Designing a minibinder against FliT

The target is protein FliT from Burkholderiaceae: MTEERDAINQTQLVKQVYELTKAIEHAAGLADWQRAAELVDERSPLLMSIAAEQEPVALEMIRYIQSVDSATVEQAQRSQAELETEYRAAMDRTRAAGQYHRVALL

The starting binder has 94 residues: MSERERARRAALEAIEAIERLLEEYPIDARAARLALRYYILAVALVEALSPEERERFERAYERAGEQYERQLAQIRRVLERLGGESRDFLRPFA

A model of the two together, with the target as the first chain:
């Protein structure tokens, strides 16, 4: 009973992490990084409670969670690079602002 | 409409677009890029703006810069927490 109860509780815990993982990916896909960060903070304590022994169905969900986290990290890295590139480009254009008015109108 | 008048309207539209993004929606990478493009256009046309319109533009630009920094901070927070936690707590199952 105790081992079976622990397995059921762990599978339910993994399901909760799985649902939060999907929500994080969705927020990241919308570039809503504040929401994504809030969801990661919500997921963190649940993730830390995942035990070593898991039912086969929970192991499948864990593998999916790892795959989605990888994809979300790649999204975040791309967004970070894009934002930093656009910011640097804006600083360069501001410095050259005397020439900008003719090109920018096109 | 003269080229100067067309340029002035474009600059005012850029100011309004930046202000709307700052007030109604969390700024993201796509919105940041749009606001930045409007800023670049407005900078080119700043001499066509009144002193009050220039002040309004400068405030919108400053607030847009704060939103860029906040967005970057949130992205870094996701990268640190998501990547680190997935690696530390889920790797044994890989």
């Amino acid at each position: 009973m105790t081992e079976e109860r622990d397995a059921i509780n762990q599978t339910q815990l993994v399901k909760q992490v799985y649902e939060l993982t999907k929500a994080i990916e969705h927020a990241a896909g919308l570039a809503d990084w504040q929401r994504a960060a809030e969801l990661v903070d919500e997921r963190s304590p649940l993730l830390m409670s995942i035990a070593a022994e898991q039912e086969p169905v929970a192991l499948e969900m864990i593998r999916y969670i790892q795959s989605v986290d990888s994809a979300t990290v790649e999204q975040a890295q791309r967004s970070q690079a894009e934002l930093e590139t656009e910011y640097r480009a804006a600083m360069d254009r501001t410095r050259a602002a005397g020439q900008y008015h003719r090109v920018a109108l096109l | 409409m003269s080229e100067r008048e067309r340029a002035r309207r474009a600059a005012l539209e850029a100011i309004e677009a930046i202000e709307r993004l700052l007030e109604e929606y969390p700024i993201d990478a796509r919105a940041a890029r749009l606001a930045l493009r409007y800023y670049i256009l407005a900078v080119a046309l700043v001499e066509a703006l009144s002193p009050e319109e220039r002040e309004r533009f400068e405030r919108a630009y400053e607030r847009a810069g704060e939103q860029y920094e906040r967005q970057l901070a949130q992205i870094r927070r996701v990268l640190e927490r998501l990547g680190g936690e997935s690696r530390d707590f889920l790797r044994p199952f890989a």

The site is mostly helical. The binder's second helix lies along the target from Glu82 to Tyr100, while its third crosses target Leu83, Trp33 and Val40 to reach a loop around target Ile50. All structures and binding effects here are computed, and confirming them would take experiments.

Each step changes binder residues in the current lead, the best design so far.

What do Arg30 to Lys and Gln71 to Met do to binding? Predicted binding is about the same, so neither is kept. Met71 rests against target Trp33, which the glutamine only grazes, while neither side chain at position 30 holds a steady contact.

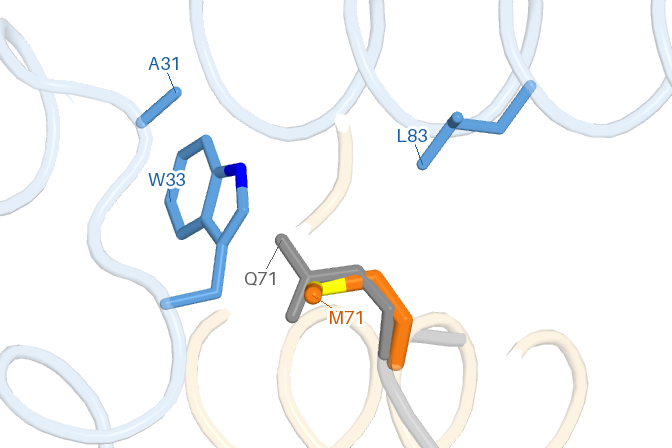
Gln71 to Met, with the old side chain gray, the new one orange, and target Ala31, Trp33 and Leu83 blue. These views use one predicted model apiece and draw its polar contacts as dashes; the text counts only contacts that most of the models share.

How do Leu41 to Ser and Ala44 to Ile change binding? They leave modelled binding much as it is, and the lead stands. Ser41 loses a faint touch on target Ala104, and Ile44 skims target Tyr100 and His101 where alanine packs against that tyrosine.

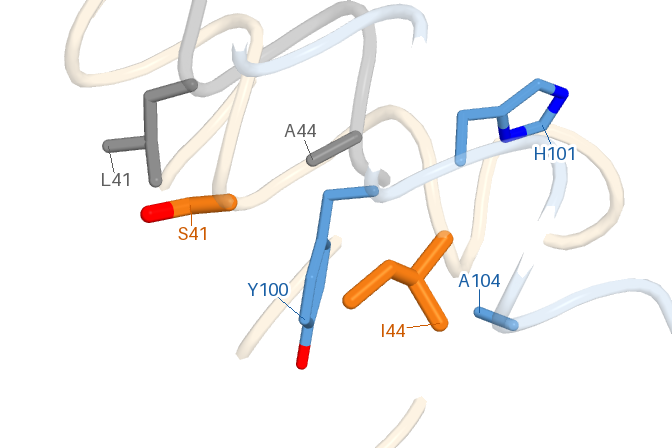
Ala44 to Ile and Leu41 to Ser near target Tyr100, His101 and Ala104, with the old binder laid onto the new pose.

Would Ile27 to Asn hurt the binder's grip? No, it is predicted to improve it greatly, and this becomes the current lead. In this binder loop, isoleucine has no steady partner, whereas asparagine brushes target Ala31 through Gln34. Nearby, binder Ala29 gains a backbone hydrogen bond with target Ala31, and binder Arg30 settles against target Leu30 and Ala31. The benefit may come from seating these neighbors.

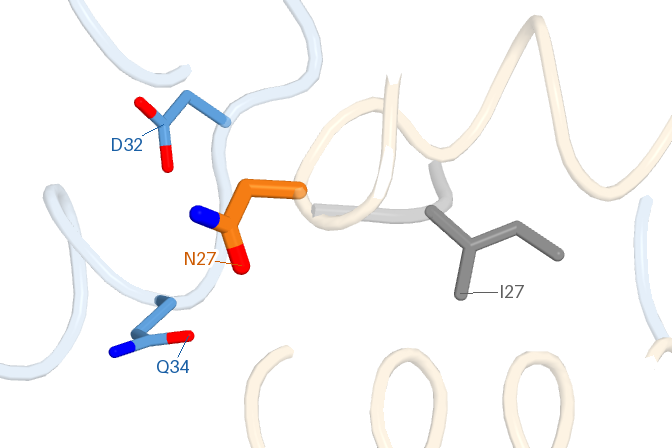
Ile27 to Asn beside target Asp32 and Gln34.

Do Ala44 to Val and Arg76 to Phe make it bind better? No, computed binding stays about level, and neither is kept. Position 44 remains at the fringe of target Arg93. Phe76 gives up a salt bridge to target Glu84, suggesting that this bridge is dispensable.

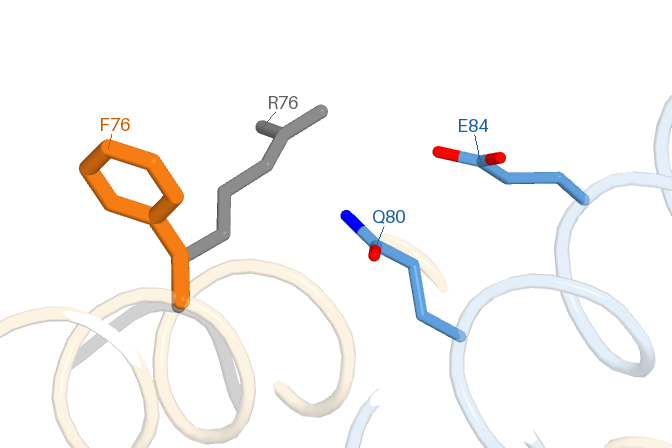
Arg76 to Phe with target Gln80 and Glu84.

Do Asn27 to Arg and Arg33 to Val improve or spoil binding? They spoil it in the prediction and are dropped. Arg27 pairs with target Asp32, but Val33 loses the salt bridge to target Glu82, and the backbone bond to target Ala31 disappears. The new charge pair apparently cannot cover these losses.

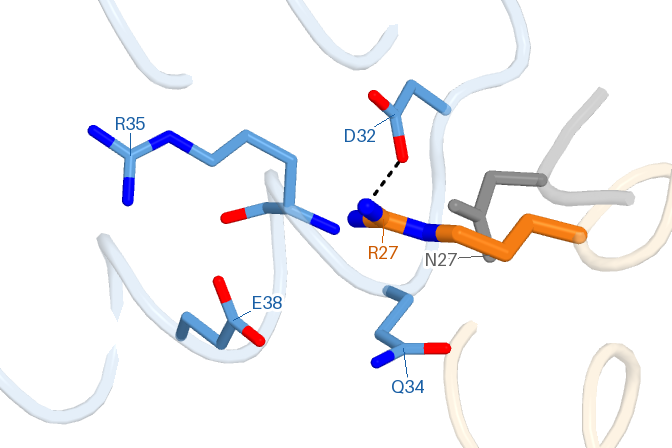
Asn27 to Arg with target Asp32, Gln34, Arg35 and Glu38.

What follows from Leu36 to Ala and Phe93 to Tyr? Predicted binding becomes much weaker, so the lead stands. Alanine loses leucine's packing against target Glu86 and Tyr87. Tyr93 retains the ring's contacts and adds hydrogen bonds to the target backbone at Ala51 and Ala52. Lost packing is a plausible cause, though burying a hydroxyl can also be costly.

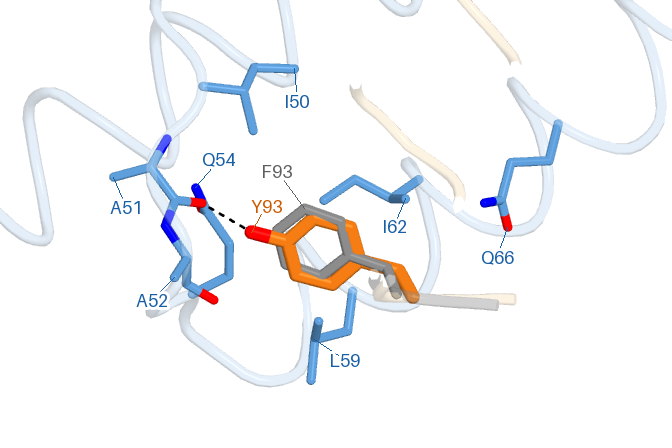
Phe93 to Tyr among target Ile50, Ala51, Ala52, Leu59 and Ile62.

How does Leu36 to Ala with Ile75 to Gln affect binding? The pair sharply erodes modelled binding and is set aside. Ala36 holds no steady contact. Ile75 fits among target Trp33, Ala76, Ser79 and Gln80, while glutamine hydrogen-bonds to the first two and loses the others, probably a poor trade for nonpolar packing.

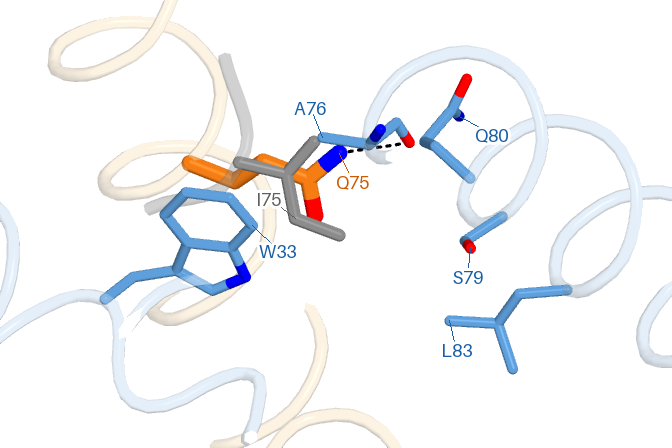
Ile75 to Gln among target Trp33, Ala76, Ser79 and Gln80.

Would Tyr68 to Arg and Val78 to Glu loosen the grip? Yes, the expected grip is far weaker, and neither is kept. Arg68 still meets target Tyr87 but loses target Leu83 and Glu84. Glu78 loses target Trp33 and Ala36, a nonpolar patch that likely disfavors charge.

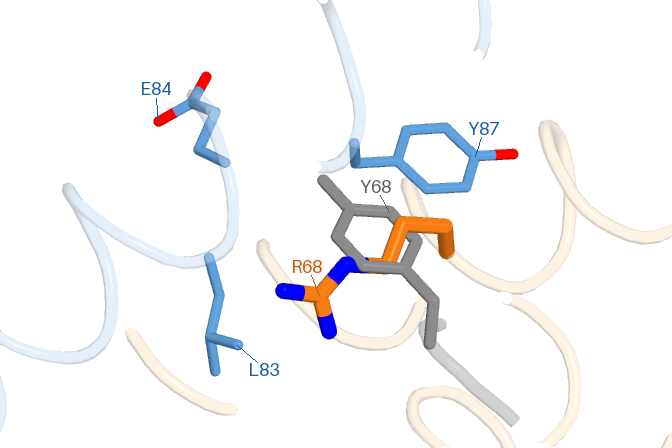
Tyr68 to Arg beside target Leu83, Glu84 and Tyr87.

Do Arg33 to Ala and Val78 to Lys help? No, predicted binding is much worse, so the lead stands. Ala33 loses target Glu82 and Glu86. Lys78 forms a salt bridge with target Asp41 but leaves target Trp33 and Ala36, and the binder shifts position. Positive charge seems no more suitable here than negative.

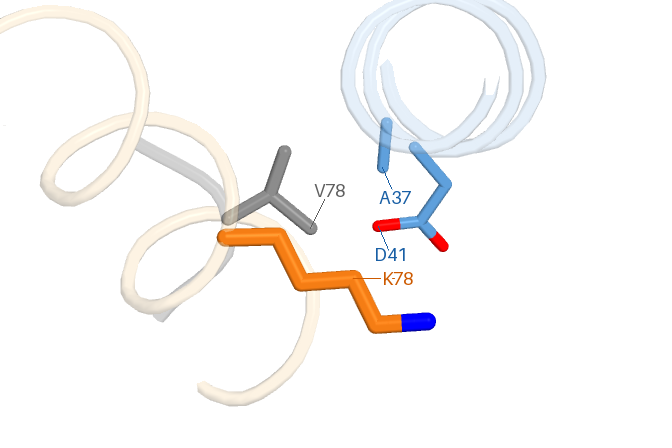
Val78 to Lys near target Ala37 and Asp41, with the old binder laid onto the new pose.

Does Ile40 to Asp improve or spoil binding? It badly spoils computed binding and is dropped. Aspartate gains a salt bridge with target Arg93 but surrenders isoleucine's packing against target Ala89 and Ala90. With only one change involved, this suggests that covering the alanines matters more than pairing charges.

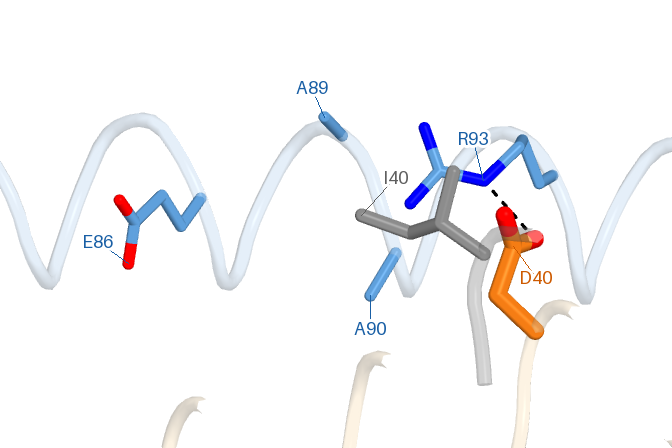
Ile40 to Asp with target Glu86, Ala89, Ala90 and Arg93.

What effect do Val43 to Pro and Phe93 to Leu have? Predicted binding becomes far weaker, and both are discarded. Proline loses valine's contact with target Arg93 and may distort the second helix. The smaller Leu93 keeps target Ile50, Ala52 and Ile62 but no longer reaches target Gln54 or Leu59.

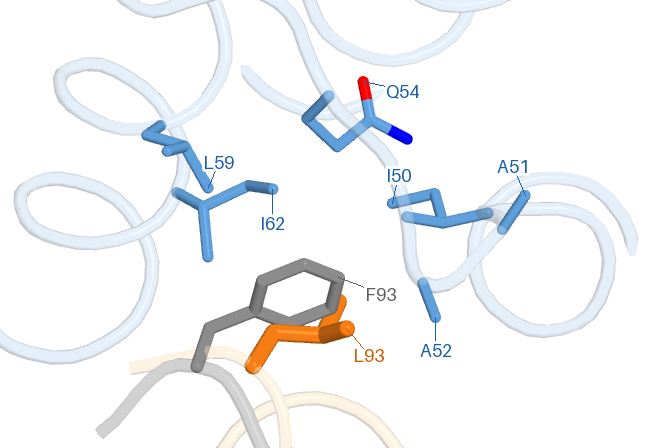
Phe93 to Leu among target Ile50, Ala52, Gln54, Leu59 and Ile62.

How do Gly65 to Met and Gln74 to Ile alter binding? They erode modelled binding, leaving the lead in place. Met65 makes fuller contact with target Tyr87, while Ile74 keeps target Trp33 and Gln34 but loses target Ala37. Binder Leu36 also leaves target Tyr87, so methionine may simply displace an existing contact.

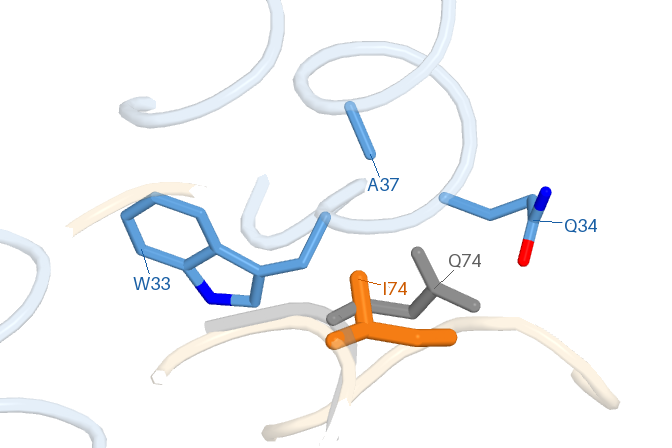
Gln74 to Ile beside target Trp33, Gln34 and Ala37.

Would Arg30 to Met and Leu82 to Tyr hurt the grip? Yes, they are predicted to weaken it greatly and are dropped. Met30 loses arginine's packing and its hydrogen bond to the backbone of target Leu30. Tyr82 adds target Arg43 and Asp69 to leucine's contacts, but may crowd the space between helices.

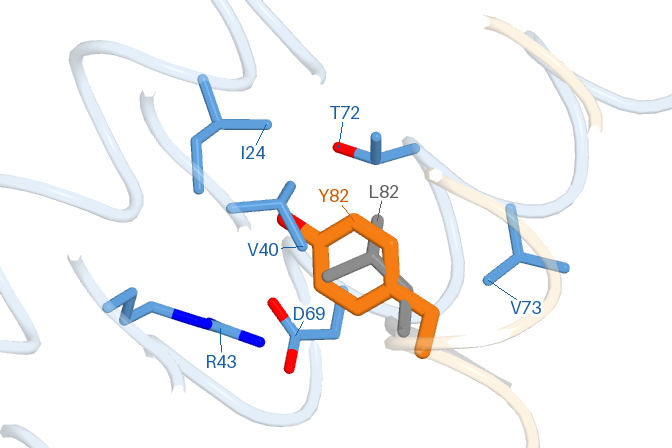
Leu82 to Tyr among target Val40, Arg43, Asp69, Thr72 and Val73.

Do Ala32 to Ile and Glu58 to Arg make it bind better? Yes, computed binding goes up, and both enter the current lead. Ile32 sits against target Leu83, which alanine scarcely reaches, and Arg58 meets target Leu106, where glutamate has no steady partner. Either added contact with a nonpolar side chain could account for the gain.

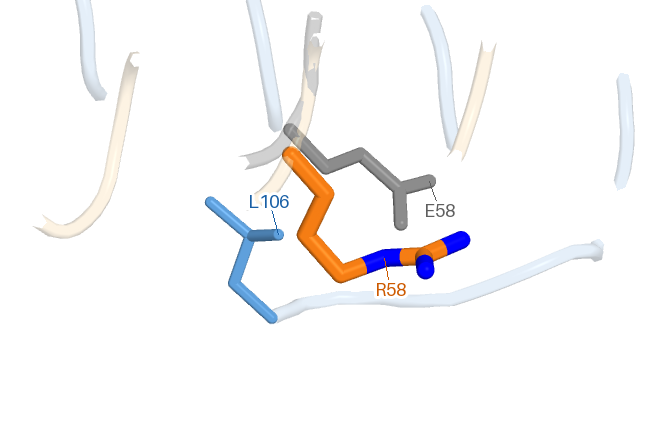
Glu58 to Arg with target Leu106.

Do Leu36 to Arg and Leu82 to Val improve or spoil binding? They severely spoil predicted binding, and neither is kept. Arg36 forms a salt bridge with target Glu86 but leaves target Tyr87. Val82 trades target Val40 and Thr72 for target Asp69 and Val73. Leucine's shape may suit both sites better.

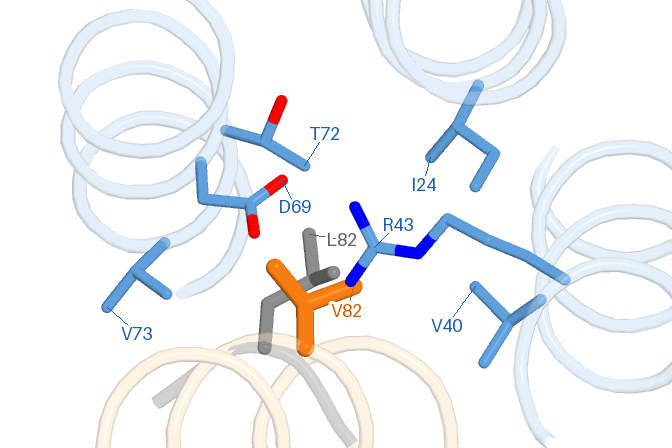
Leu82 to Val among target Val40, Asp69, Thr72 and Val73.

What do Arg33 to His and Val78 to Trp do to binding? Modelled binding becomes much weaker, so the lead stands. His33 hydrogen-bonds to target Glu86 but loses the bridge to target Glu82. Trp78 extends beyond valine's patch to target Ile24, Val40 and Thr72, yet the backbone bond to target Ala31 is lost. Its bulk may unseat the binder.

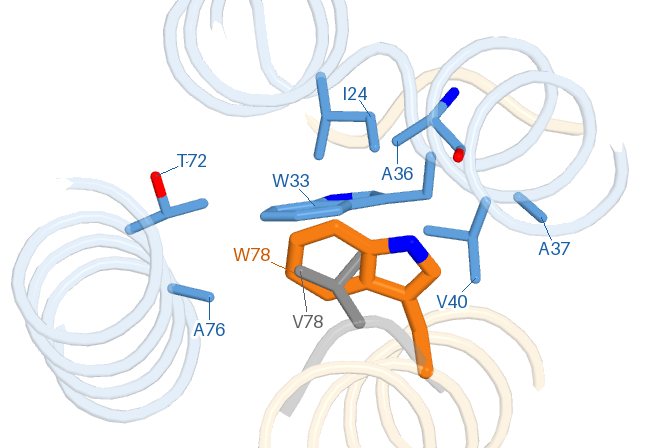
Val78 to Trp among target Ile24, Trp33, Ala36, Val40 and Thr72.

How do Phe57 to Leu and Arg81 to Tyr change binding? They boost predicted binding and join the current lead. Tyr81 gives up a salt bridge with target Asp41, keeps target Val40, and adds packing against target Arg43 and Ser44. That broad ring contact may explain the gain, although position 57, without a steady target contact before or after, could act indirectly.

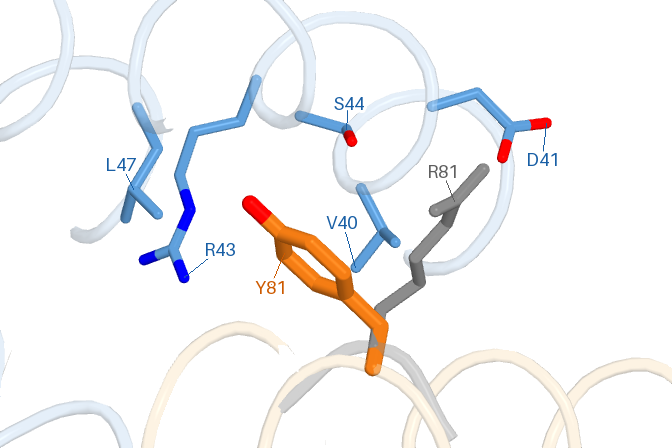
Arg81 to Tyr with target Val40, Asp41, Arg43 and Ser44.

Would Ile32 to Tyr and Ala94 to Phe hurt the grip? Yes, expected binding falls steeply, and both are dropped. Tyr32 still meets target Leu83, and the terminal Phe94 reaches target Ile62, Arg63 and Gln66, where alanine only grazes the last. Binder Ala29 and Arg33 lose target Leu83, however, perhaps pushed aside by the tyrosine.

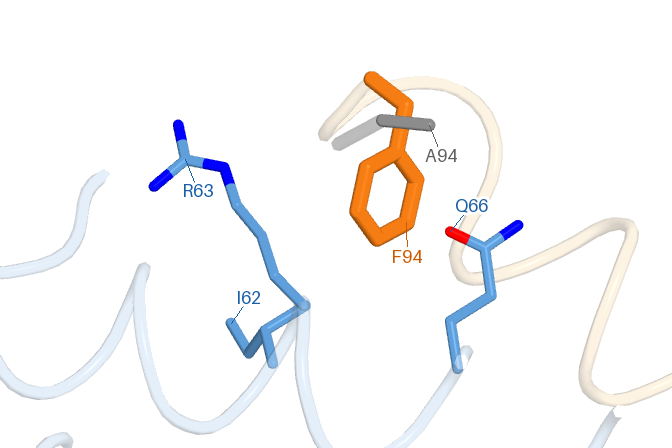
Ala94 to Phe beside target Ile62, Arg63 and Gln66.

The best design carries Ile27 to Asn, Ala32 to Ile, Phe57 to Leu, Glu58 to Arg and Arg81 to Tyr. It is predicted to bind far better than the start, with a confidently modelled interface.

Its sequence is: MSERERARRAALEAIEAIERLLEEYPNDARAIRLALRYYILAVALVEALSPEERERLRRAYERAGEQYERQLAQIRRVLEYLGGESRDFLRPFA

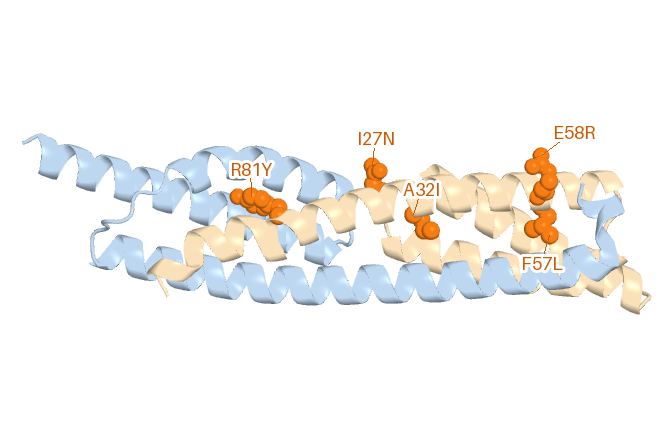
The final complex, with the target pale blue, the binder pale orange, and side chains that differ from the start as orange spheres.

What does FliT want from a binder? Around the binder's second helix, the predictions favor asparagine at loop position 27, with the nearby backbone bonded to target Ala31, and nonpolar Ile40 over target Ala89 and Ala90. Single changes support both choices. Paired changes point less firmly to binder Ile32 and Leu36 for packing, Arg30 for reaching the target backbone, and Arg33 for pairing with target Glu82.

Along the binder's third helix, also judging from pairs, they favor medium or small nonpolar side chains at Ile75, Val78 and Leu82, rings at Tyr68, Tyr81 and Phe93, and the long reach of Arg58. They argue against putting charge into nonpolar patches, enlarging side chains that already fit, and placing proline within a helix. An added salt bridge or hydrogen bond is no assurance of better predicted binding when existing packing is lost.